Side-chain replacements in a minibinder against a mycobacterial STAS domain

The site on this STAS domain-containing protein from Mycobacteriaceae posed a problem of mixed chemistry. Nonpolar side chains lay among polar and charged ones, so a binder had to cover greasy surface without stranding groups that needed water or a partner. All structures and binding effects described here came from computation, and none was measured.

Target sequence: MTSAITAGPLAVTRPGRDRTDRGAFRSRELSATTLLIAAVGEVDASNAGDMVGYVEDHISGYHQLVIDLSKLDFFATDGFTALHTLTVRCSRRGIDWVLVPGPAVARVLRVCDPEGLVTTAGNIVSAVAALARGPHTHLQLAPLAK

Starting binder, 71 residues: GVRVEDLSPVELRKFGSFYKSYQYLQRLQAAKRAGVPLSPQEEEDLRILEEFARNLLAMPGFRATKAEEEQ

Predicted complex (target, then binder):
Amino acid sequence: MTSAITAGPLAVTRPGRDRTDRGAFRSRELSATTLLIAAVGEVDASNAGDMVGYVEDHISGYHQLVIDLSKLDFFATDGFTALHTLTVRCSRRGIDWVLVPGPAVARVLRVCDPEGLVTTAGNIVSAVAALARGPHTHLQLAPLAK
Amino acid sequence: GVRVEDLSPVELRKFGSFYKSYQYLQRLQAAKRAGVPLSPQEEEDLRILEEFARNLLAMPGFRATKAEEEQ
């Protein structure tokens, strides 16, 4: 019975006010199966792990994920390492995901992911379209996955 | 720094998709050691790549084991 007592039907979590240059993570349901997680501010060594934890805390019940980092002012390579961790964990859970990188993240991806292993889209609408096509499922001749 | 040409075949396979990034890092470091001026973009690339290389090499299980090198 404890699940009915859980406070906060809204996921209202922010980093401390004294660190206004740090990232703030938020989530929004795009559909019954698709979660959006967005960040603002900065992602670096001090909060890259929090980004992974935030995804894990909110992803239950979804099998598609859009991560929107387009509003970040700064993205350290610790953030890229966190994205790699997410790739592995989403794969284990059968979760397809797409990144919306923005300028700060794109700069890091250009040098750290030159082969494009992280699937990206230019905006949320394009990311949703990519998830509907299933980047890996479009390479098969198998029956429709539905 | 470590030159990409000095990596063993096992280490190269472990880098996988990061191989091109590491190779670029080595070229930028060599240019800087030789006194060749880097462009502003190349200076930023170098800073990013040095940070990435440190983070990648610190990850558990990244480096080849002795058994893997003997295969």
């Amino acid at each position: 019975m404890t699940s009915a007592i859980t406070a906060g039907p809204l996921a209202v979590t922010r980093p401390g006010r004294d660190r206004t240059d740090r990232g703030a993570f938020r989530s929004r349901e795009l559909s019954a199966t698709t979660l959006l997680i967005a960040a603002v501010g900065e992602v670096d060594a001090s909060n890259a792990g929090d980004m992974v934890g935030y995804v894990e805390d909110h992803i239950s019940g979804y099998h598609q994920l859009v991560i929107d980092l387009s509003k970040l002012d700064f993205f350290a390579t610790d953030g890229f390492t966190a994205l790699h961790t997410l790739t592995v964990r989403c794969s284990r859970r059968g979760i397809d995901w797409v990144l919306v990188p923005g300028p700060a993240v794109a700069r890091v991806l250009r040098v750290c992911d030159p082969e494009g292993l992280v699937t990206t889209a230019g905006n949320i609408v394009s990311a949703v379209a990519a998830l509907a096509r299933g980047p890996h499922t479009h390479l098969q001749l198998a029956p429709l996955a539905k | 720094g470590v030159r990409v040409e000095d990596l063993s075949p096992v280490e190269l396979r472990k880098f996988g998709s990061f191989y091109k990034s590491y190779q670029y890092l080595q070229r930028l470091q060599a240019a800087k050691r030789a006194g060749v001026p880097l462009s502003p973009q190349e200076e930023e690339d170098l800073r990013i790549l040095e940070e990435f290389a440190r983070n990648l090499l610190a990850m558990p299980g990244f480096r080849a084991t002795k058994a893997e090198e003997e295969q």

Each variant carried one replacement in the binder and was compared with the baseline, the best design up to that point. The starting design, which had no reliable modelled position on the target, was the first baseline.

The predicted effect of D45V on affinity was detrimental. Valine removed a negative charge from the binder's second helix, but neither version settled into a dependable pose, so no contact could account for the difference.

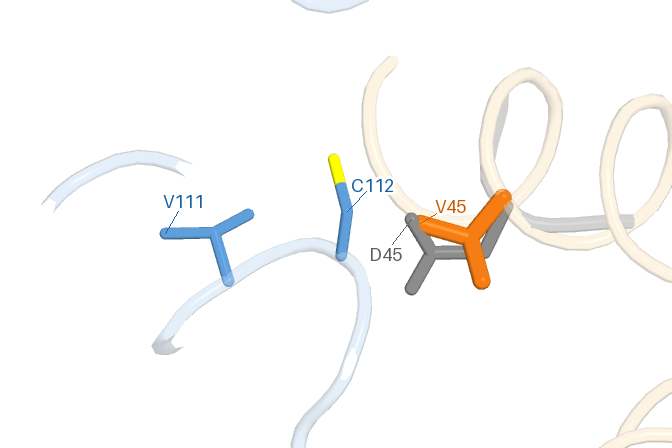
D45V near target V111 and C112, with the old binder laid onto the new pose; close-ups show the old side chain gray, the new one orange and target residues blue. These views use one predicted model apiece and draw its polar contacts as dashes; the text follows the consensus of the predictions, so the two can differ.

All told, the L49Q variant was predicted to bind more weakly. It put a polar amide in place of a nonpolar side chain in the second helix. The binder's placement remained uncertain, leaving the cause open.

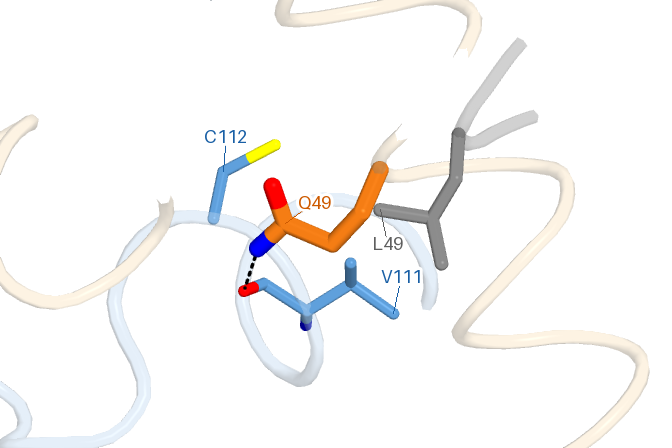
L49Q with target V111 and C112.

Weaker binding was computed for S21L. Leucine added bulk to the binder's first helix and removed a hydroxyl, again without yielding a pose whose contacts could be trusted.

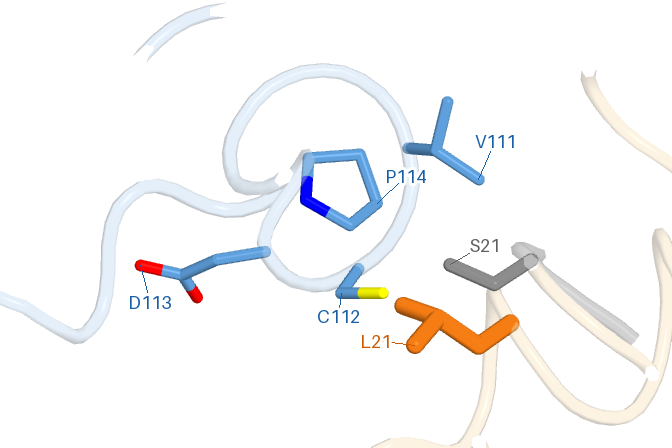
S21L with target V111, C112, D113 and P114.

The expected effect of S21F on affinity was detrimental too, and the complex stayed unresolved. Two larger nonpolar residues had now fared worse than serine, suggesting that the position suited something small or polar.

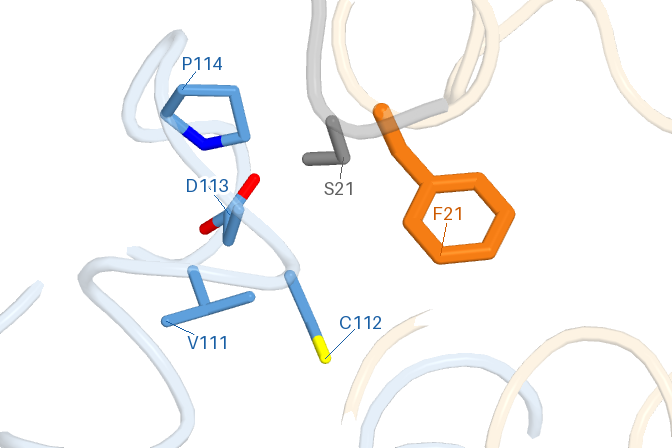
S21F with target V111, C112, D113 and P114.

Overall, the E69I variant was predicted to bind far more strongly, and it became the baseline. The binder now took up a defined position on the target. Yet I69, in its third helix, made no consistent contact there, so the interface did not explain the gain. An indirect effect on the binder's own helices was one possibility.

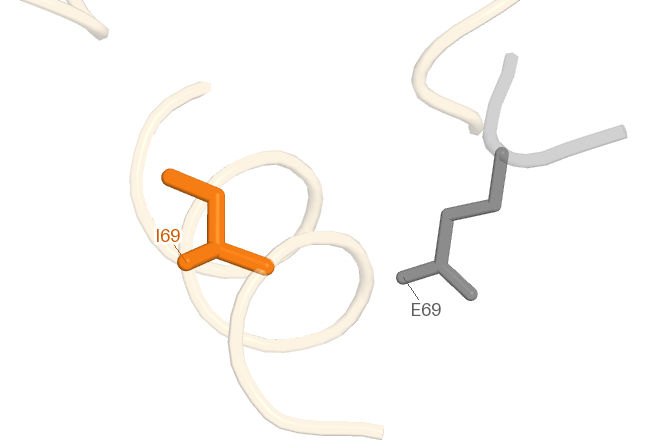
E69I, with the old binder laid onto the new pose and no target residue close enough to draw.

Much weaker binding was computed for Q41D. In the second helix, Q41 had only grazed target R110. D41 formed a hydrogen bond involving backbone with target R107, and the binder shifted. Binder D45 gained a salt bridge to R107, while E44 traded its own bridge to that arginine for packing. Binder S21 gained a hydrogen bond to the target's C112 backbone, but binder K14 and S17 lost their packing on target H84 and E115, respectively. An extra acid near the arginines looked attractive, but the rearrangement apparently cost more than it returned.

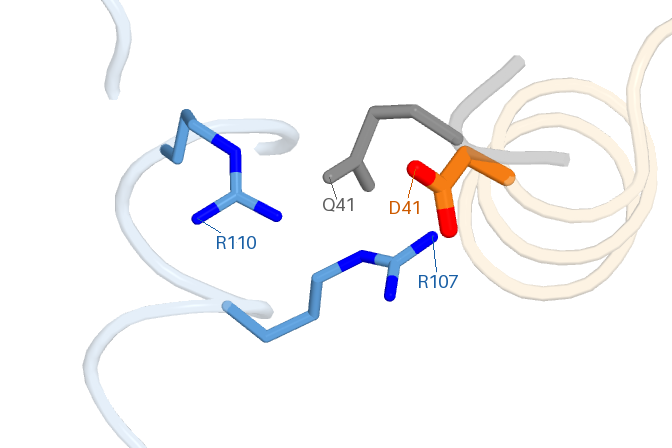
Q41D with target R107 and R110.

The predicted effect of F52L on affinity was strongly detrimental. F52, in the second helix, lay against target T77, F80 and C112, and leucine reached the same residues. The difference probably lay in the quality of the fit, since a broad aromatic ring can cover a nonpolar patch more fully than a smaller, branched side chain.

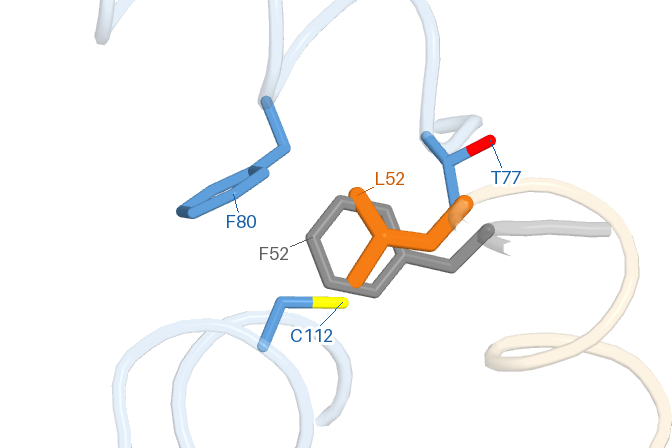
F52L with target T77, F80 and C112.

On balance, the K20N variant was expected to bind more weakly. K20, in the first helix, rested against E115 in a target loop and formed a salt bridge with it. The shorter, neutral asparagine offered only a hydrogen bond, and binder S17 also lost its packing on E115. Giving up the charge pair plausibly contributed.

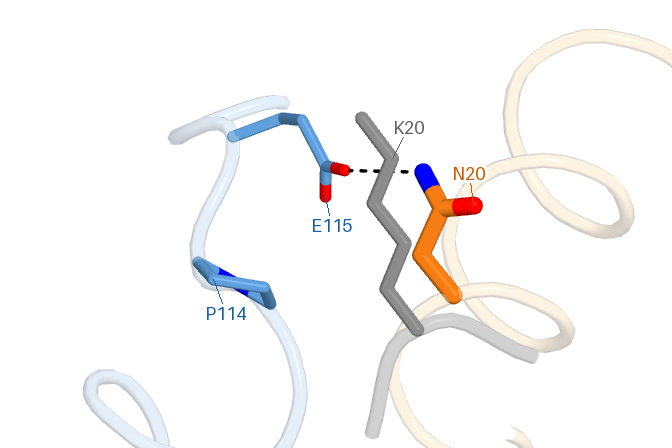
K20N with target P114 and E115.

The calculation for K20R also gave weaker binding. Arginine kept both the packing and the salt bridge with target E115, yet binder S17 again lost its packing on that residue. Positive charge alone was evidently not enough, and lysine's slimmer tip may have let both binder residues sit against the loop.

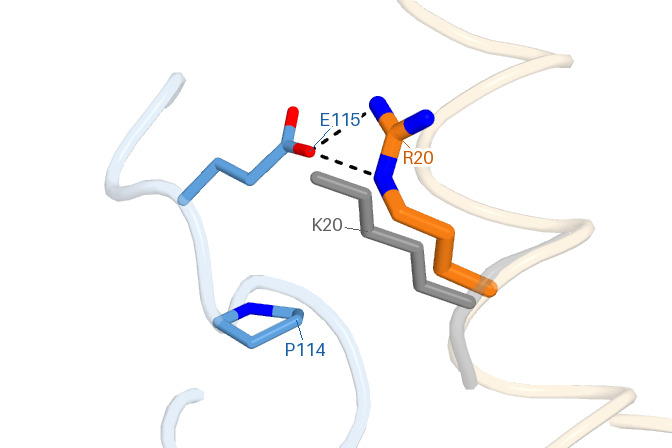
K20R with target P114 and E115.

For S17Y, the expected effect on affinity was severely detrimental. The small serine of the first helix had nestled against target E115 and L117. With tyrosine the binder no longer had a reliable pose, which suggested too little room for a ring beside this loop.

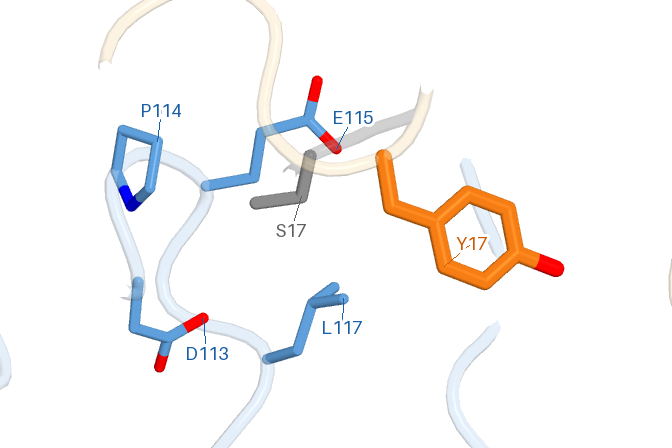
S17Y near target D113, P114, E115 and L117, with the variant laid onto the earlier design's pose.

All told, the F18H variant was predicted to bind far more weakly. F18, in the first helix, had pressed against target F80 and H84, and with histidine the defined pose was lost. Although also aromatic, histidine is smaller and more polar, and was probably a poor substitute against those rings.

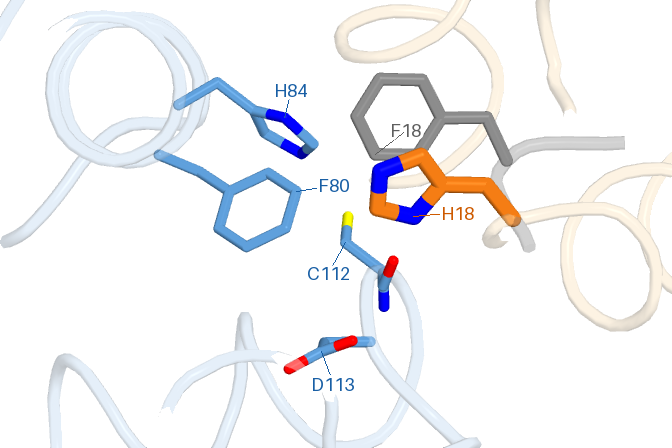
F18H with target F80, H84, C112 and D113.

Much weaker binding was computed for R13H. R13, in the first helix, had leaned on L141 near the target's C terminus, whereas histidine met target L117. Binder S17 gained a hydrogen bond to target E115, and binder M59 gained packing on target T81. Arginine's reach or charge may have mattered, but these contacts did not explain so large a loss.

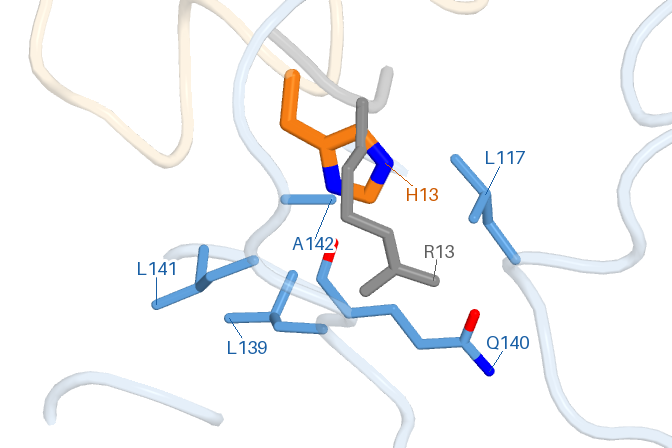
R13H with target L117, L139, Q140, L141 and A142.

The predicted effect of N55L on affinity was beneficial, and it joined E69I in the baseline. N55, in the second helix, had hydrogen-bonded to target T77. Leucine instead packed against T77 and D78, while binder S21 gained a hydrogen bond to the target's C112 backbone. Polar side chains have carbon surfaces too, and covering these may have been worth more than a hydrogen bond that water could replace.

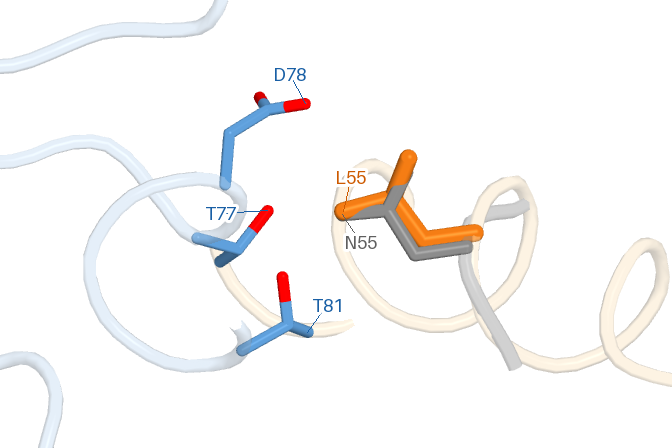
N55L with target T77, D78 and T81.

Overall, the E51R variant was expected to bind far more weakly. E51, in the second helix, sat close to the like charge of target D78, and arginine turned that apparent repulsion into a salt bridge. The binder also shifted, however, so the new pair may have come at the expense of the wider fit.

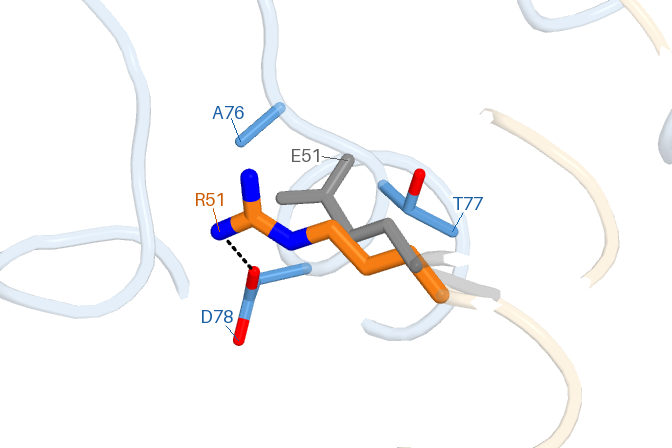
E51R with target A76, T77 and D78.

The calculation for D45G gave much weaker binding. D45 had formed a salt bridge with target R110 and packed against V111, whereas glycine merely brushed V111. In the first helix, binder V10 gained contact with target S91, and binder E11 gained packing on target V88 and a salt bridge to R92, without making up the loss. The missing acid was a likely cause, consistent with the earlier D45V result, and glycine may also have loosened the helix.

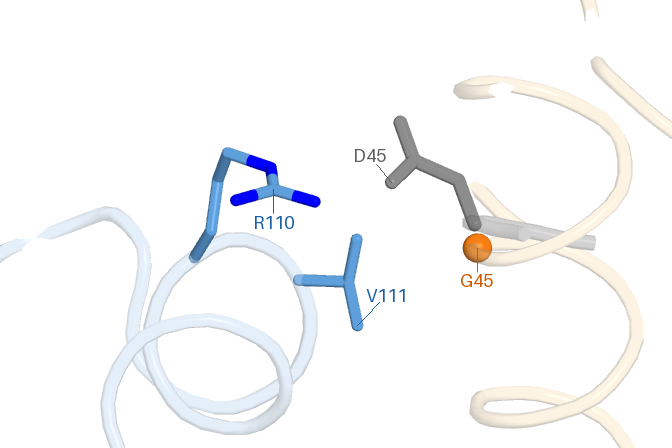
D45G with target R110 and V111.

For K20P, the predicted effect on affinity was strongly detrimental. Lysine's packing and salt bridge with target E115 disappeared, and no dependable pose remained. Proline lacks both the charge and the backbone NH needed for helical hydrogen bonding, so it may have distorted the first helix as well.

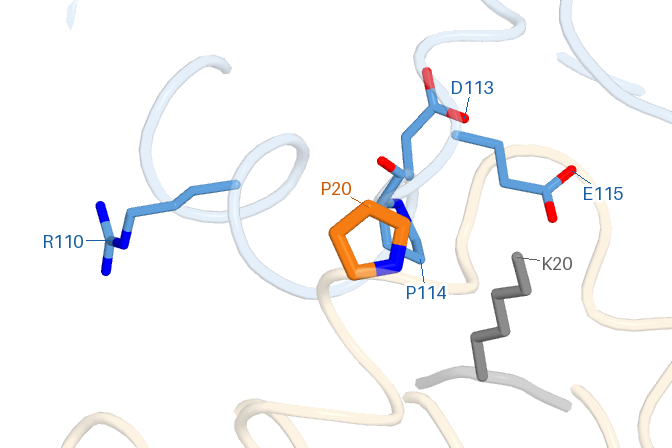
K20P near target R110, D113, P114 and E115, with the variant laid onto the earlier design's pose.

In sum, the S17R variant was predicted to bind far more weakly. Arginine might in principle have paired with target E115, but serine's fit against E115 and L117 gave way to an uncertain placement of the whole binder. Tyrosine had done the same despite different chemistry, which pointed to size as the shared problem.

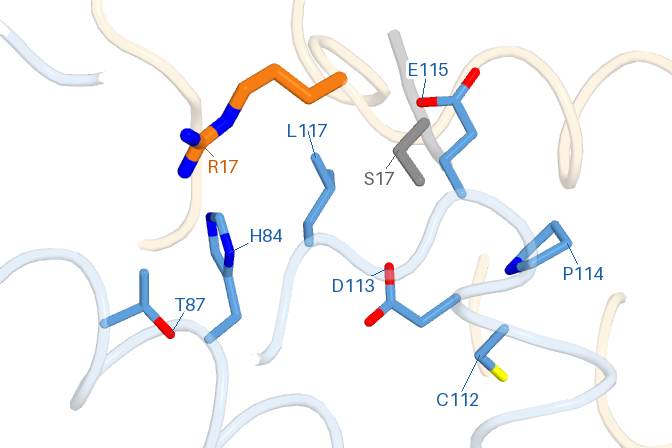
S17R with target H84, T87, C112, D113, P114, E115 and L117.

Much weaker binding was computed for K20Y. Tyrosine only skimmed target P114, giving up lysine's packing and salt bridge with E115, and binder S17 lost its packing on E115 too. Taken together, the replacements at this position suggested a need for both lysine's charge and its slender shape.

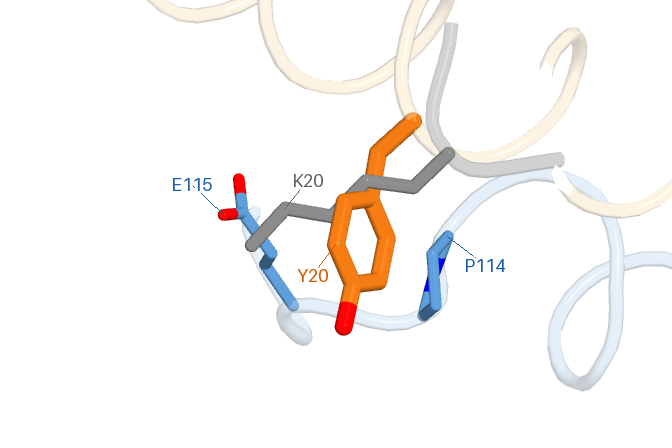
K20Y with target P114 and E115.

The expected effect of K14S on affinity was beneficial, and it was carried forward. K14, in the first helix, had packed against target H84, while serine made only glancing contact with H84 and L117. Binder V10 gained packing on target V88, although binder S21 lost its hydrogen bond to the target's C112 backbone and binder I48 lost contact with target R107. The shorter side chain may have let the start of the helix settle closer, but the mixed changes left this uncertain.

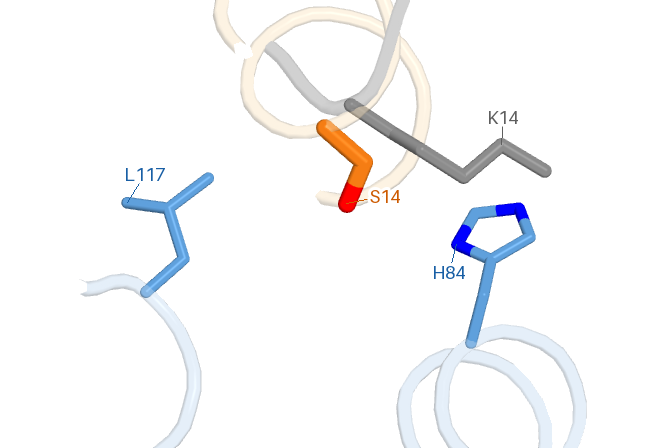
K14S with target H84 and L117.

The best design overall was K14S + N55L + E69I. It was predicted to bind far more strongly than the starting design, with a confidently modelled interface.

Final binder: GVRVEDLSPVELRSFGSFYKSYQYLQRLQAAKRAGVPLSPQEEEDLRILEEFARLLLAMPGFRATKAEIEQ

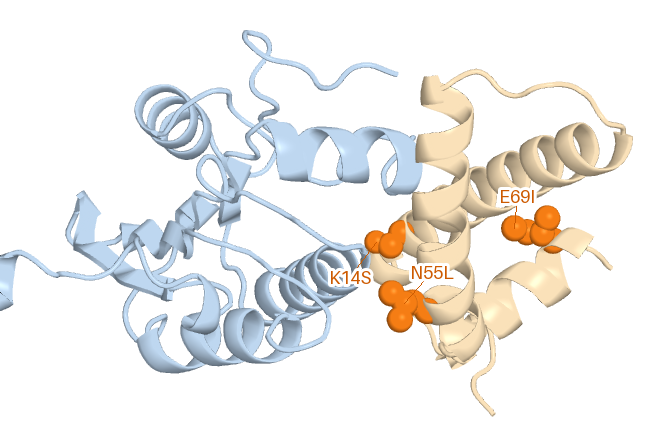
The final complex, with the target pale blue, the binder pale orange and the side chains that differ from the start as orange spheres.

The predictions favored a nonpolar core supplied by the binder's first two helices. Binder F18 lay on target F80 and H84, and binder F52 on target T77, F80, T81 and C112, with phenylalanine preferred to the alternative tried at each. Binder I48 and L49 covered target V111, binder L55 lay across target T77, D78 and T81, and binder M59 added packing on T81. Farther along the site, binder V10 and E11 met target V88.

Around that core, the models favored particular polar partners: lysine at binder position 20 for target E115, and aspartate at 45 for target R110. Binder E44 paired with target R107, though it was never varied. Small serines were preferred at binder positions 14, 17 and 21, with S17 and S21 hydrogen-bonding to the target backbone at E115 and V111, respectively. The computed results also supported keeping binder R13, Q41 and E51, along with I69 away from the interface. They argued against bulk at 17 or 21, polar replacements at 18 or 49, proline at 20, glycine at 45, and new charge pairs that came with a shift of the whole binder.